The surface covered by the nanobody ran along the C-terminal strand of its target, the gammaproteobacterial UPF0250 protein CKO_02527, and across a methionine-rich patch to a short polar loop. All structures and binding outcomes described here were computed predictions, not measurements.

Target sequence: MKTKLNELLEFPTPFTYKVMGQALPELVDQVVEVVQRHAPGDYSPTVKPSSKGNYHSVSITINATHIEQVETLYEELGNIDIVRMVL

Starting nanobody sequence: QVQLQESGGGLVQPGGSLRLSCAASGFTFSDYAMYWVRQAPEKGLEWVSTIIPIEDDTYYKDSVKGRFTVSRDNAKNTLYLQMNSLKPEDAAQYYCAKGPSSFVHYLYKIDSRGQGTQVTVSS

Structure prediction before any mutation:
Amino acid sequence: MKTKLNELLEFPTPFTYKVMGQALPELVDQVVEVVQRHAPGDYSPTVKPSSKGNYHSVSITINATHIEQVETLYEELGNIDIVRMVL
Amino acid sequence: QVQLQESGGGLVQPGGSLRLSCAASGFTFSDYAMYWVRQAPEKGLEWVSTIIPIEDDTYYKDSVKGRFTVSRDNAKNTLYLQMNSLKPEDAAQYYCAKGPSSFVHYLYKIDSRGQGTQVTVSS
């Protein structure tokens, strides 16, 4: 399913994903691995616990170059087994 | 049919407060992420806040963090945005929008939005 983000964004643009996953040590590395496949670069993601602590939110910012890159990253980040939701 | 109707906008002085409401119908409200977005004249649509079905966690644009609070009442199918310490740059048409469910791995997929409610901050 396509997003409506093409109506909201002018490329190139900074674009931040918030990846909500299980509070496990491998979450950040798995997020970075997926991001590197479609947006190679140096990343310093930030991590915050959910309000009850059962999930972590990994924030990672790319320099998005086109809408297909953004949409592919949403799909592949969401395919990570321990990821619950990608914002 | 998904229906979203915003209300509660108006004219306030800088430093004032408003509370926006969004009445929702046509979907299981508690299962979905809900968004507040805004648009000033001749500007693109700007994300303001999100509440997600994962522990009702909330997220905010940096420029509104600490001043705005998103919440919802799942029994009333109503989303809220409490806006405090309003600034002239907050003036915009505000929309609520339905996002993905907790079982969908997609972000910024705005499936539906309402007609909006105008917030004006007088100088």

Residues were numbered sequentially along each chain, not by an antibody scheme. In the starting model, the binder's CDR2 made most of the contacts. Its Ile52, Pro53, Ile54 and Tyr59 covered target Lys18, Met20, Tyr55, Arg84, Met85 and Leu87, while its Glu55 and Asp57 hydrogen-bonded to the target loop from Ser50 to Asn54. In CDR3, Phe103 rested against target Arg84. Each candidate was made by mutating the nanobody that was the best design so far.

Versus the starting design, the Leu107→Pro candidate was predicted to be about as good a binder. In CDR3, leucine had only grazed target Leu5, and proline came into similarly faint contact with target Tyr74 and Leu87. Binder Tyr106 settled against target Tyr74 without evident net benefit, and the mutation was not kept.

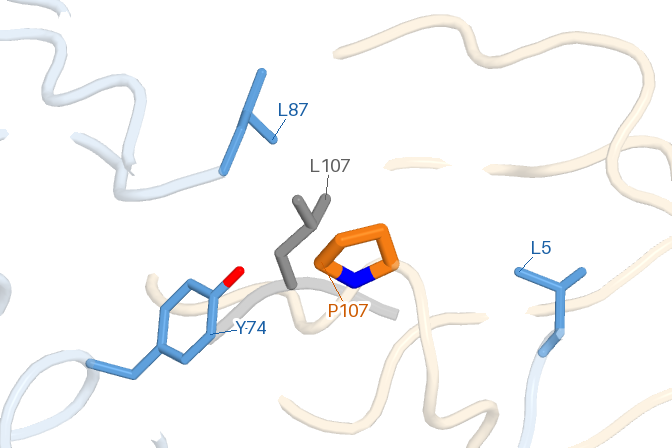
Leu107→Pro, with the old binder laid onto the new pose, showing the old side chain in gray, the new one in orange and target Leu5, Tyr74 and Leu87 in blue. These views use one predicted model apiece and draw its polar contacts as dashes; only those that persist from model to model count as bonds in the text.

With Leu107→Ile, computed binding stayed about where it was. The isoleucine held no consistent contact with the target, but the leucine had offered little to lose. These nonpolar side chains seemed interchangeable at this position, and the starting design was retained.

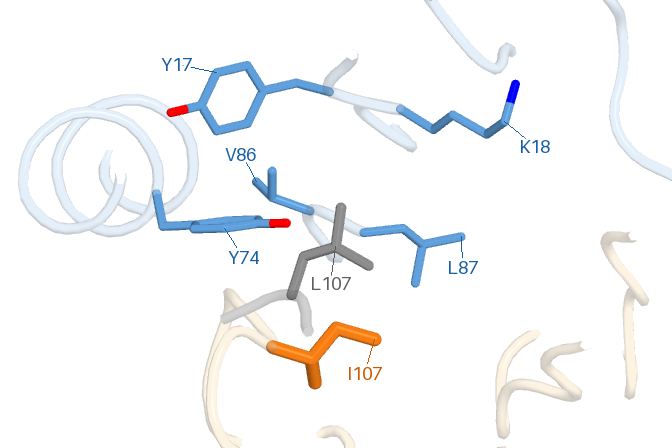
Leu107→Ile, shown with target Tyr17, Lys18, Tyr74, Val86 and Leu87.

The predicted effect of Asp57→Leu with Tyr106→Val on binding was negative. Binder Asp57 had lain against target Ser50 and hydrogen-bonded to the side chain and backbone of target Ser51, whereas binder Tyr106 had no stable partner. The candidate could not be placed reliably. Leucine's inability to make those polar bonds was a plausible cause, although the mutations were not tested separately. Both were dropped.

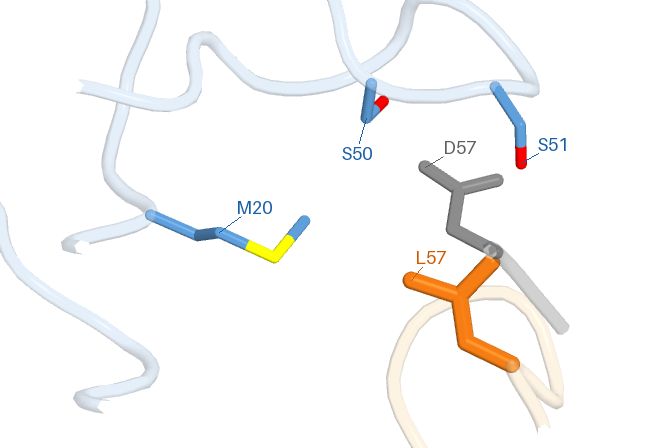
Asp57→Leu, shown with target Met20, Ser50 and Ser51.

The candidate carrying Phe103→Arg and His105→Ala was modelled as a tighter binder than the best design so far. In CDR3, Phe103 had leaned on target Arg84, and His105 had brushed target Tyr74 and Val86. The new arginine hydrogen-bonded to the backbone of target Gly78, Ile80 and Val83, a role suited to a guanidinium group, which can donate to several carbonyls at once. The main chain at both mutated positions paired with that of target Val86. Binder Val104 and Tyr106 also gained contact with target Tyr74, and framework Leu45 with target Thr3. Both mutations were carried forward, with the credit undivided.

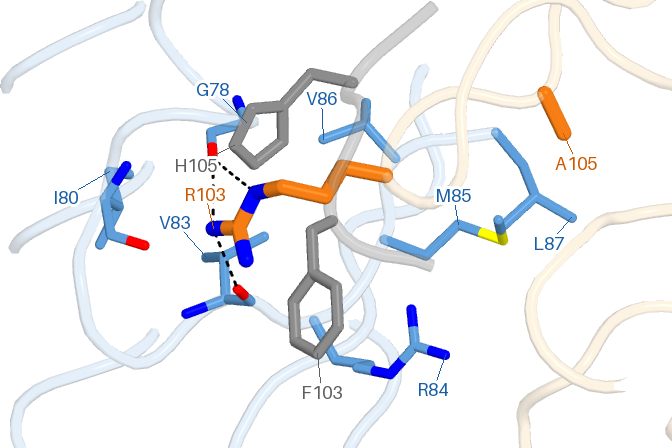
Phe103→Arg and His105→Ala, with the old binder laid onto the new pose, shown with target Gly78, Ile80 and Val83 through Leu87.

Predicted affinity for Pro53→Leu with Ile54→Trp was severely compromised. Binder Pro53 had sat against target Met85, and binder Ile54 among target Met20, Tyr55, Arg84 and Met85. No dependable pose emerged for the candidate, so crowding by the larger side chains and loss of proline's rigidity remained only possible explanations. The pair was discarded.

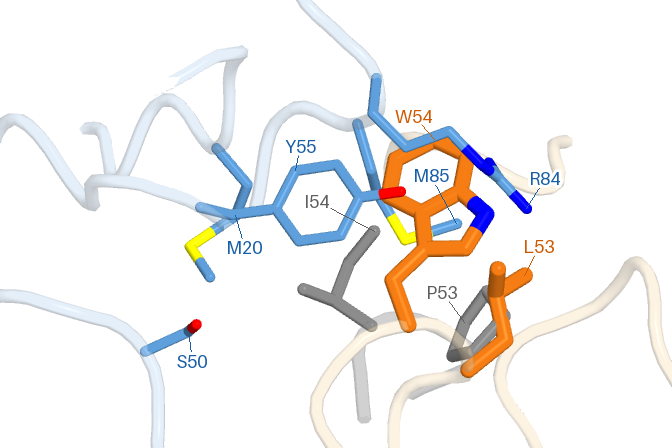
Pro53→Leu and Ile54→Trp, laid onto the earlier design's pose, shown with target Met20, Tyr55, Arg84 and Met85.

Ala105→Tyr, compared with the best design so far, was predicted to reduce affinity for the target. Tyrosine kept the main-chain pairing with target Val86, extended it to target Arg84 and lay against target Met85. Its CDR3 neighbours also gained contacts, but binder Leu45, Ile54 and Glu55 lost theirs with target Thr3, Met20 and the Asn54 backbone, respectively. The ring may have been accommodated at the expense of the wider fit, and alanine stayed.

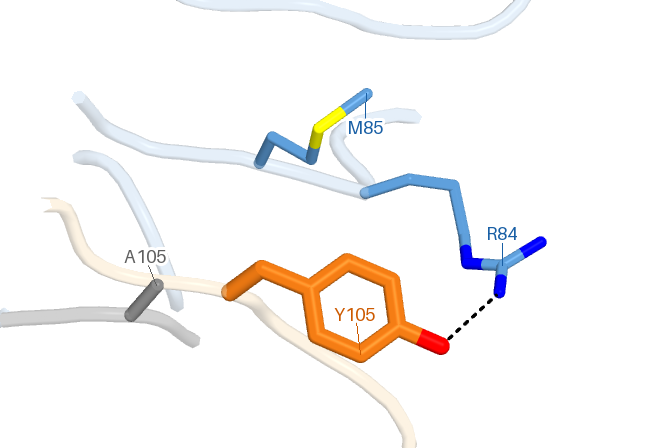
Ala105→Tyr, with the old binder laid onto the new pose, shown with target Arg84 and Met85.

Versus the best design so far, the candidate with Ile54→Val and Tyr108→Gly was predicted to be the stronger binder. Valine reached the same target residues as isoleucine with one carbon fewer. In CDR3, Tyr108 had paired with the backbone of target Leu5 and rested on target Ile67, whereas glycine only skimmed target Leu5 and Asn6. Binder Ala105 and Leu107 gained contact with target Met85 and Leu5, respectively, but contacts with target Thr3 disappeared, as did a salt bridge from binder Lys109 to target Glu71. This mixed exchange did not readily explain the gain. Both mutations were kept.

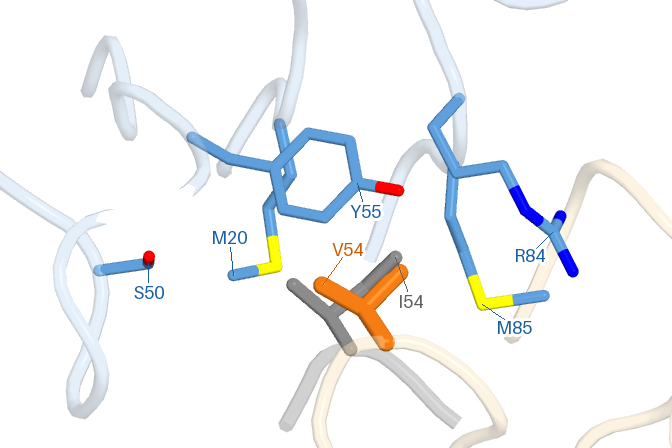
Ile54→Val, shown with target Met20, Tyr55, Arg84 and Met85.

With Glu55→Asp and Tyr59→Asn, computed binding went down. The shorter aspartate still hydrogen-bonded to target Ser50, Lys52 and Asn54, but lost glutamate's bonds to target Ser51 and the Asn54 backbone. Asparagine gave up the tyrosine's contact with target Leu87 and scarcely reached target Met1. Either shorter polar reach or reduced nonpolar cover could have been responsible, and neither mutation was retained.

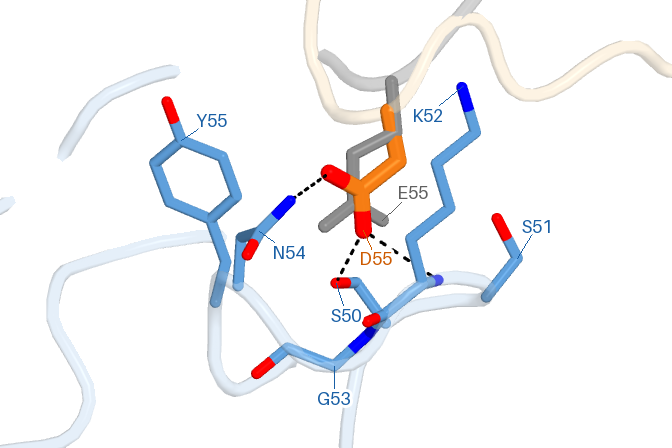
Glu55→Asp, shown with target Ser50 through Tyr55.

The modelled effect of Pro53→Phe on binding was strongly negative. Phenylalanine met target Arg84 and Met85 as proline had, but binder Ser102 lost its backbone hydrogen bond to target Arg84, and binder Ala105 left target Leu87. Proline was retained, its value probably lying in its compactness or its restraint of the CDR2 loop.

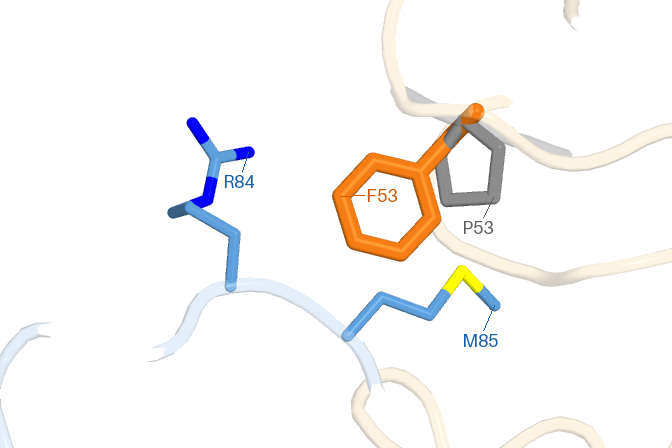
Pro53→Phe, shown with target Arg84 and Met85.

The candidate carrying Arg103→Thr and Val104→Gly was expected to bind far more loosely than the best design so far. Threonine touched target Arg84 and preserved the main-chain pairing with target Val86, but arginine's bonds to target Gly78, Ile80 and Val83 vanished. Glycine lacked valine's contact with target Tyr74. Either loss could have loosened CDR3, and the pair was rejected.

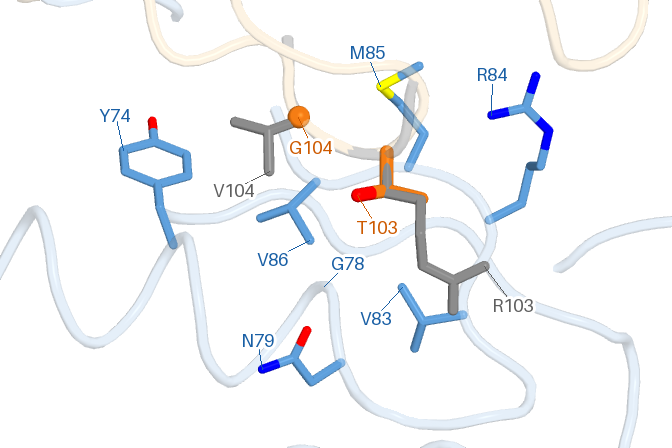
Arg103→Thr and Val104→Gly, shown with target Tyr74, Gly78 and Val83 through Val86.

Computed affinity for Pro53→Met with Tyr106→Ser was heavily compromised. The mutations removed the proline from against target Arg84 and Met85 and the aromatic ring from against target Tyr74. The resulting pose was too uncertain to interpret, although the outcome agreed with the earlier replacements of binder Pro53. Neither mutation was carried forward.

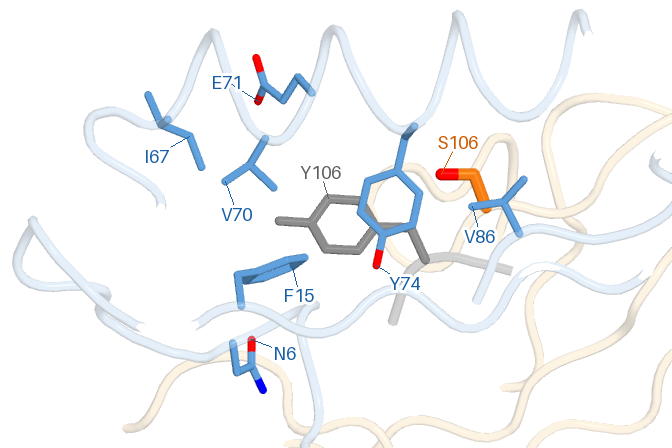
Tyr106→Ser, shown with target Ile67, Val70, Glu71 and Tyr74.

Arg103→Phe with Ala105→His, compared with the best design so far, was predicted to reduce affinity greatly. These mutations restored the starting residues. Histidine kept alanine's contacts with target Met85, Val86 and Leu87, whereas phenylalanine lost all of arginine's hydrogen bonds and only brushed that strand. The contacts pointed to the loss of arginine, but a cost from histidine's bulk could not be excluded. The reversal was dropped.

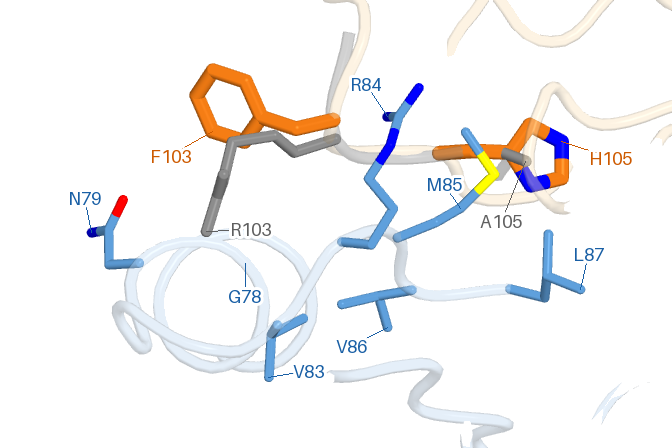
Arg103→Phe and Ala105→His, shown with target Gly78 and Val83 through Leu87.

Versus the best design so far, the candidate with Val54→Ile and Ala105→His was predicted to be much the weaker binder. Isoleucine met the same target residues as valine, while histidine held on to target Met85 and Val86 but lost target Leu87. Such modest changes did not account for the size of the drop. Since binder Arg103 was still present, the result suggested that added bulk at one or both positions was itself costly, and the smaller residues stayed.

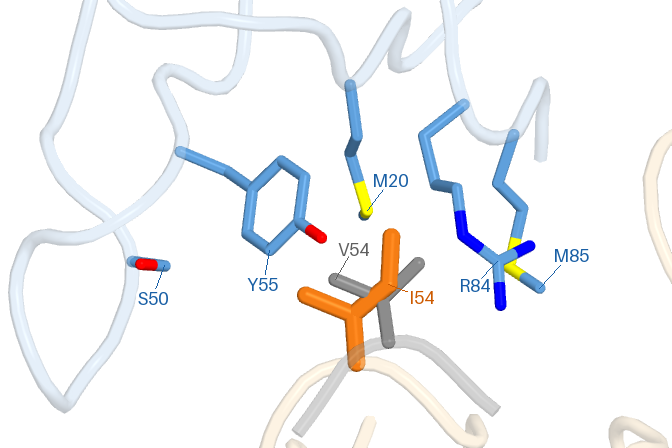
Val54→Ile, shown with target Met20, Tyr55, Arg84 and Met85.

With Arg103→Ile and Tyr106→Glu, modelled binding fell sharply. Isoleucine, whose side chain cannot donate hydrogen bonds, kept only a faint contact with target Gly78, and glutamate did not replace the ring against target Tyr74. The nanobody shifted, gaining some contacts but losing those of its Tyr59 with target Leu87 and its Ser102 with target Arg84. The disturbance thus extended beyond the mutated sites, and the pair was discarded.

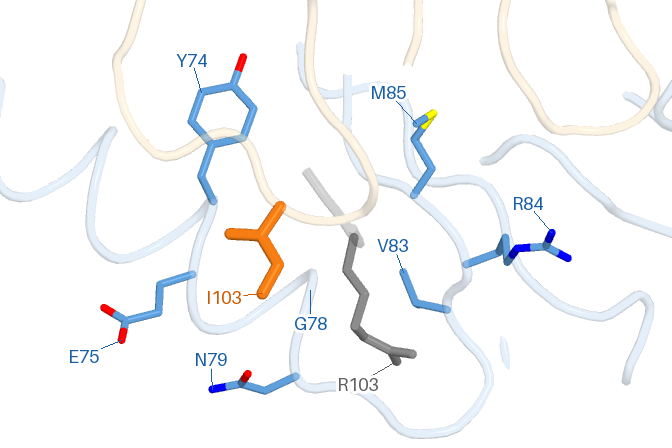
Arg103→Ile, shown with target Tyr74, Gly78, Val83 and Arg84.

The predicted effect of Leu107→Glu on binding was positive. Leucine had by this stage rested against target Leu5, whereas glutamate used its backbone to hydrogen-bond to target Thr3. The carboxylate had no identified partner, so the contacts gave only a partial explanation. A polar side chain may have let this part of CDR3 lie more favourably along the target's N-terminus than the nonpolar ones had. The mutation was carried forward.

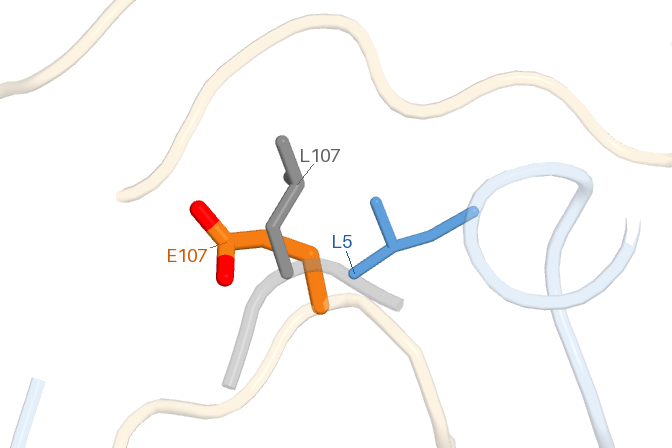
Leu107→Glu, shown with target Leu5.

The Tyr106→Asp candidate was modelled as a far looser binder than the best design so far. In that design, tyrosine lay against target Leu5, Glu71 and Tyr74 and hydrogen-bonded to the same glutamate. Aspartate retained only the contact with target Tyr74. The loss of aromatic surface and of the hydrogen bond probably explained the drop, perhaps compounded by a negative charge near target Glu71. Tyrosine was kept.

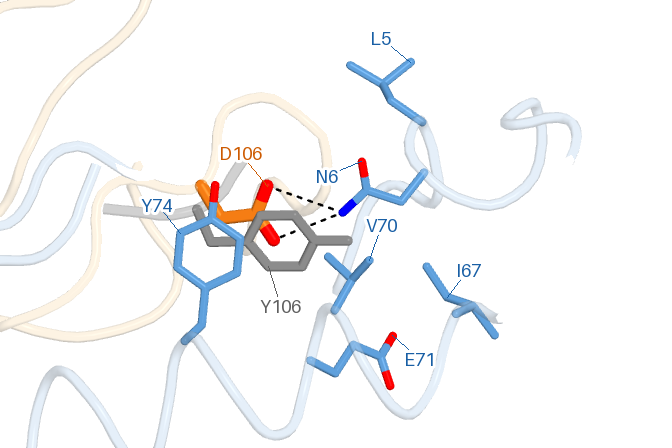
Tyr106→Asp, shown with target Leu5, Ile67, Glu71 and Tyr74.

Predicted affinity for Val104→Phe with Lys109→Asn was compromised. Phenylalanine extended valine's contact with target Tyr74 to target Met1, Gly78 and Val86, while asparagine lost lysine's marginal contacts with target Met1 and Glu71. The pose moved, and binder Arg103 lost its bonds to target Ile80 and Val83. The larger ring may have displaced its neighbour, though its effect was not isolated. Neither mutation was kept.

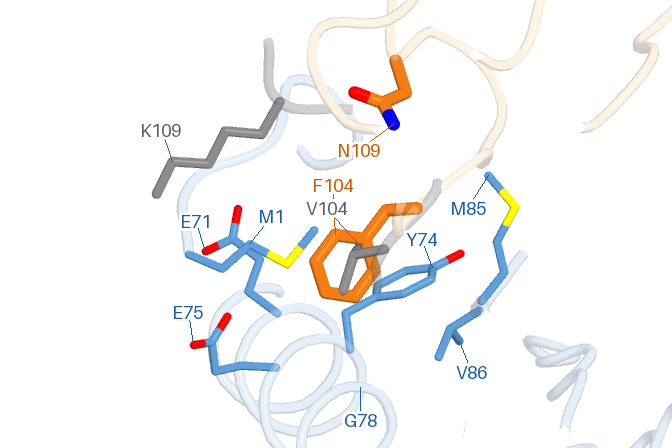
Val104→Phe and Lys109→Asn, shown with target Met1, Glu71, Tyr74, Gly78 and Val86.

Ser102→Tyr, compared with the best design so far, was predicted to reduce affinity substantially. The backbone of this CDR3 serine had hydrogen-bonded to target Arg84, whereas tyrosine merely grazed target Arg84 and Met85. Binder Glu55 also lost a bond to target Ser51, and binder Tyr106 its close fit against target Glu71. The site probably lacked room for a ring, and serine was retained.

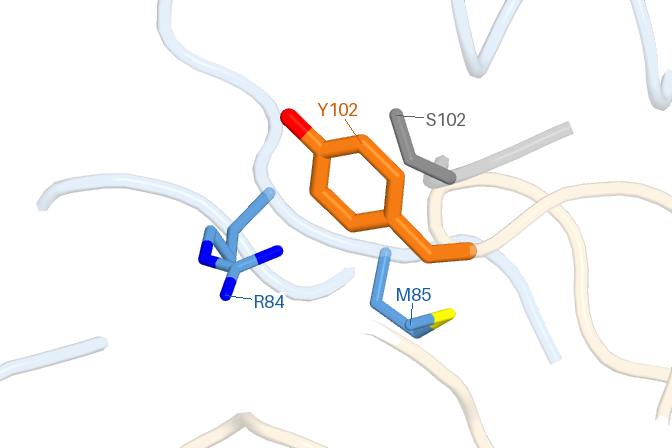
Ser102→Tyr, shown with target Arg84 and Met85.

The best design overall combined Ile54→Val, Phe103→Arg, His105→Ala, Leu107→Glu and Tyr108→Gly. It was predicted to bind far better than the starting nanobody, and its interface was modelled with confidence.

Final nanobody sequence: QVQLQESGGGLVQPGGSLRLSCAASGFTFSDYAMYWVRQAPEKGLEWVSTIIPVEDDTYYKDSVKGRFTVSRDNAKNTLYLQMNSLKPEDAAQYYCAKGPSSRVAYEGKIDSRGQGTQVTVSS

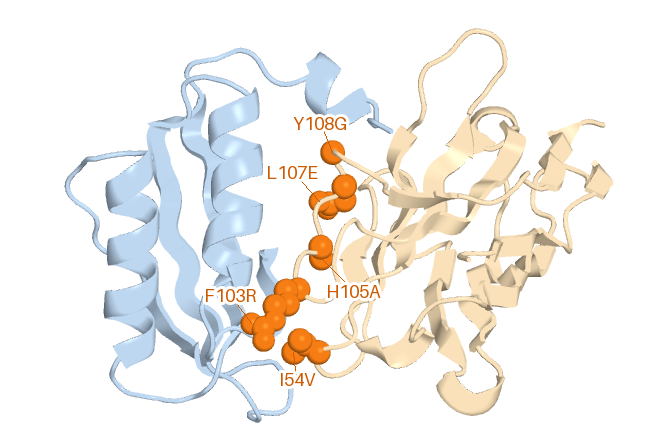
The whole final complex, with the target in pale blue, the binder in pale orange and the side chains that differ from the start as orange spheres.

Taken together, the predictions favoured a CDR3 whose main chain paired with target Val86, with binder Arg103 donating hydrogen bonds to the backbone of target Gly78, Ile80 and Val83. Around that arginine they favoured the compact Ser102, Val104 and Ala105, followed by Tyr106, whose ring and hydroxyl suited target Tyr74 and Glu71. Further along the binder, polar Glu107 and flexible Gly108 joined Ile110 in making backbone hydrogen bonds to the target's N-terminus. In CDR2, the preferred set was Pro53 and Val54 over the methionine patch, Ile52 and Tyr59 against target Leu87, and the acceptors Glu55 and Asp57 at the polar loop, although only the proline was tested alone and Ile52 was never varied.

The predictions disfavoured bulky residues at binder positions 53, 102 and 105, and possibly at 54 and 104. Every candidate that removed binder Arg103 or Tyr106 also fared worse. Extra local contacts were a poor guide, because larger side chains that touched more of the target were accompanied by lost hydrogen bonds elsewhere and by lower predicted affinity.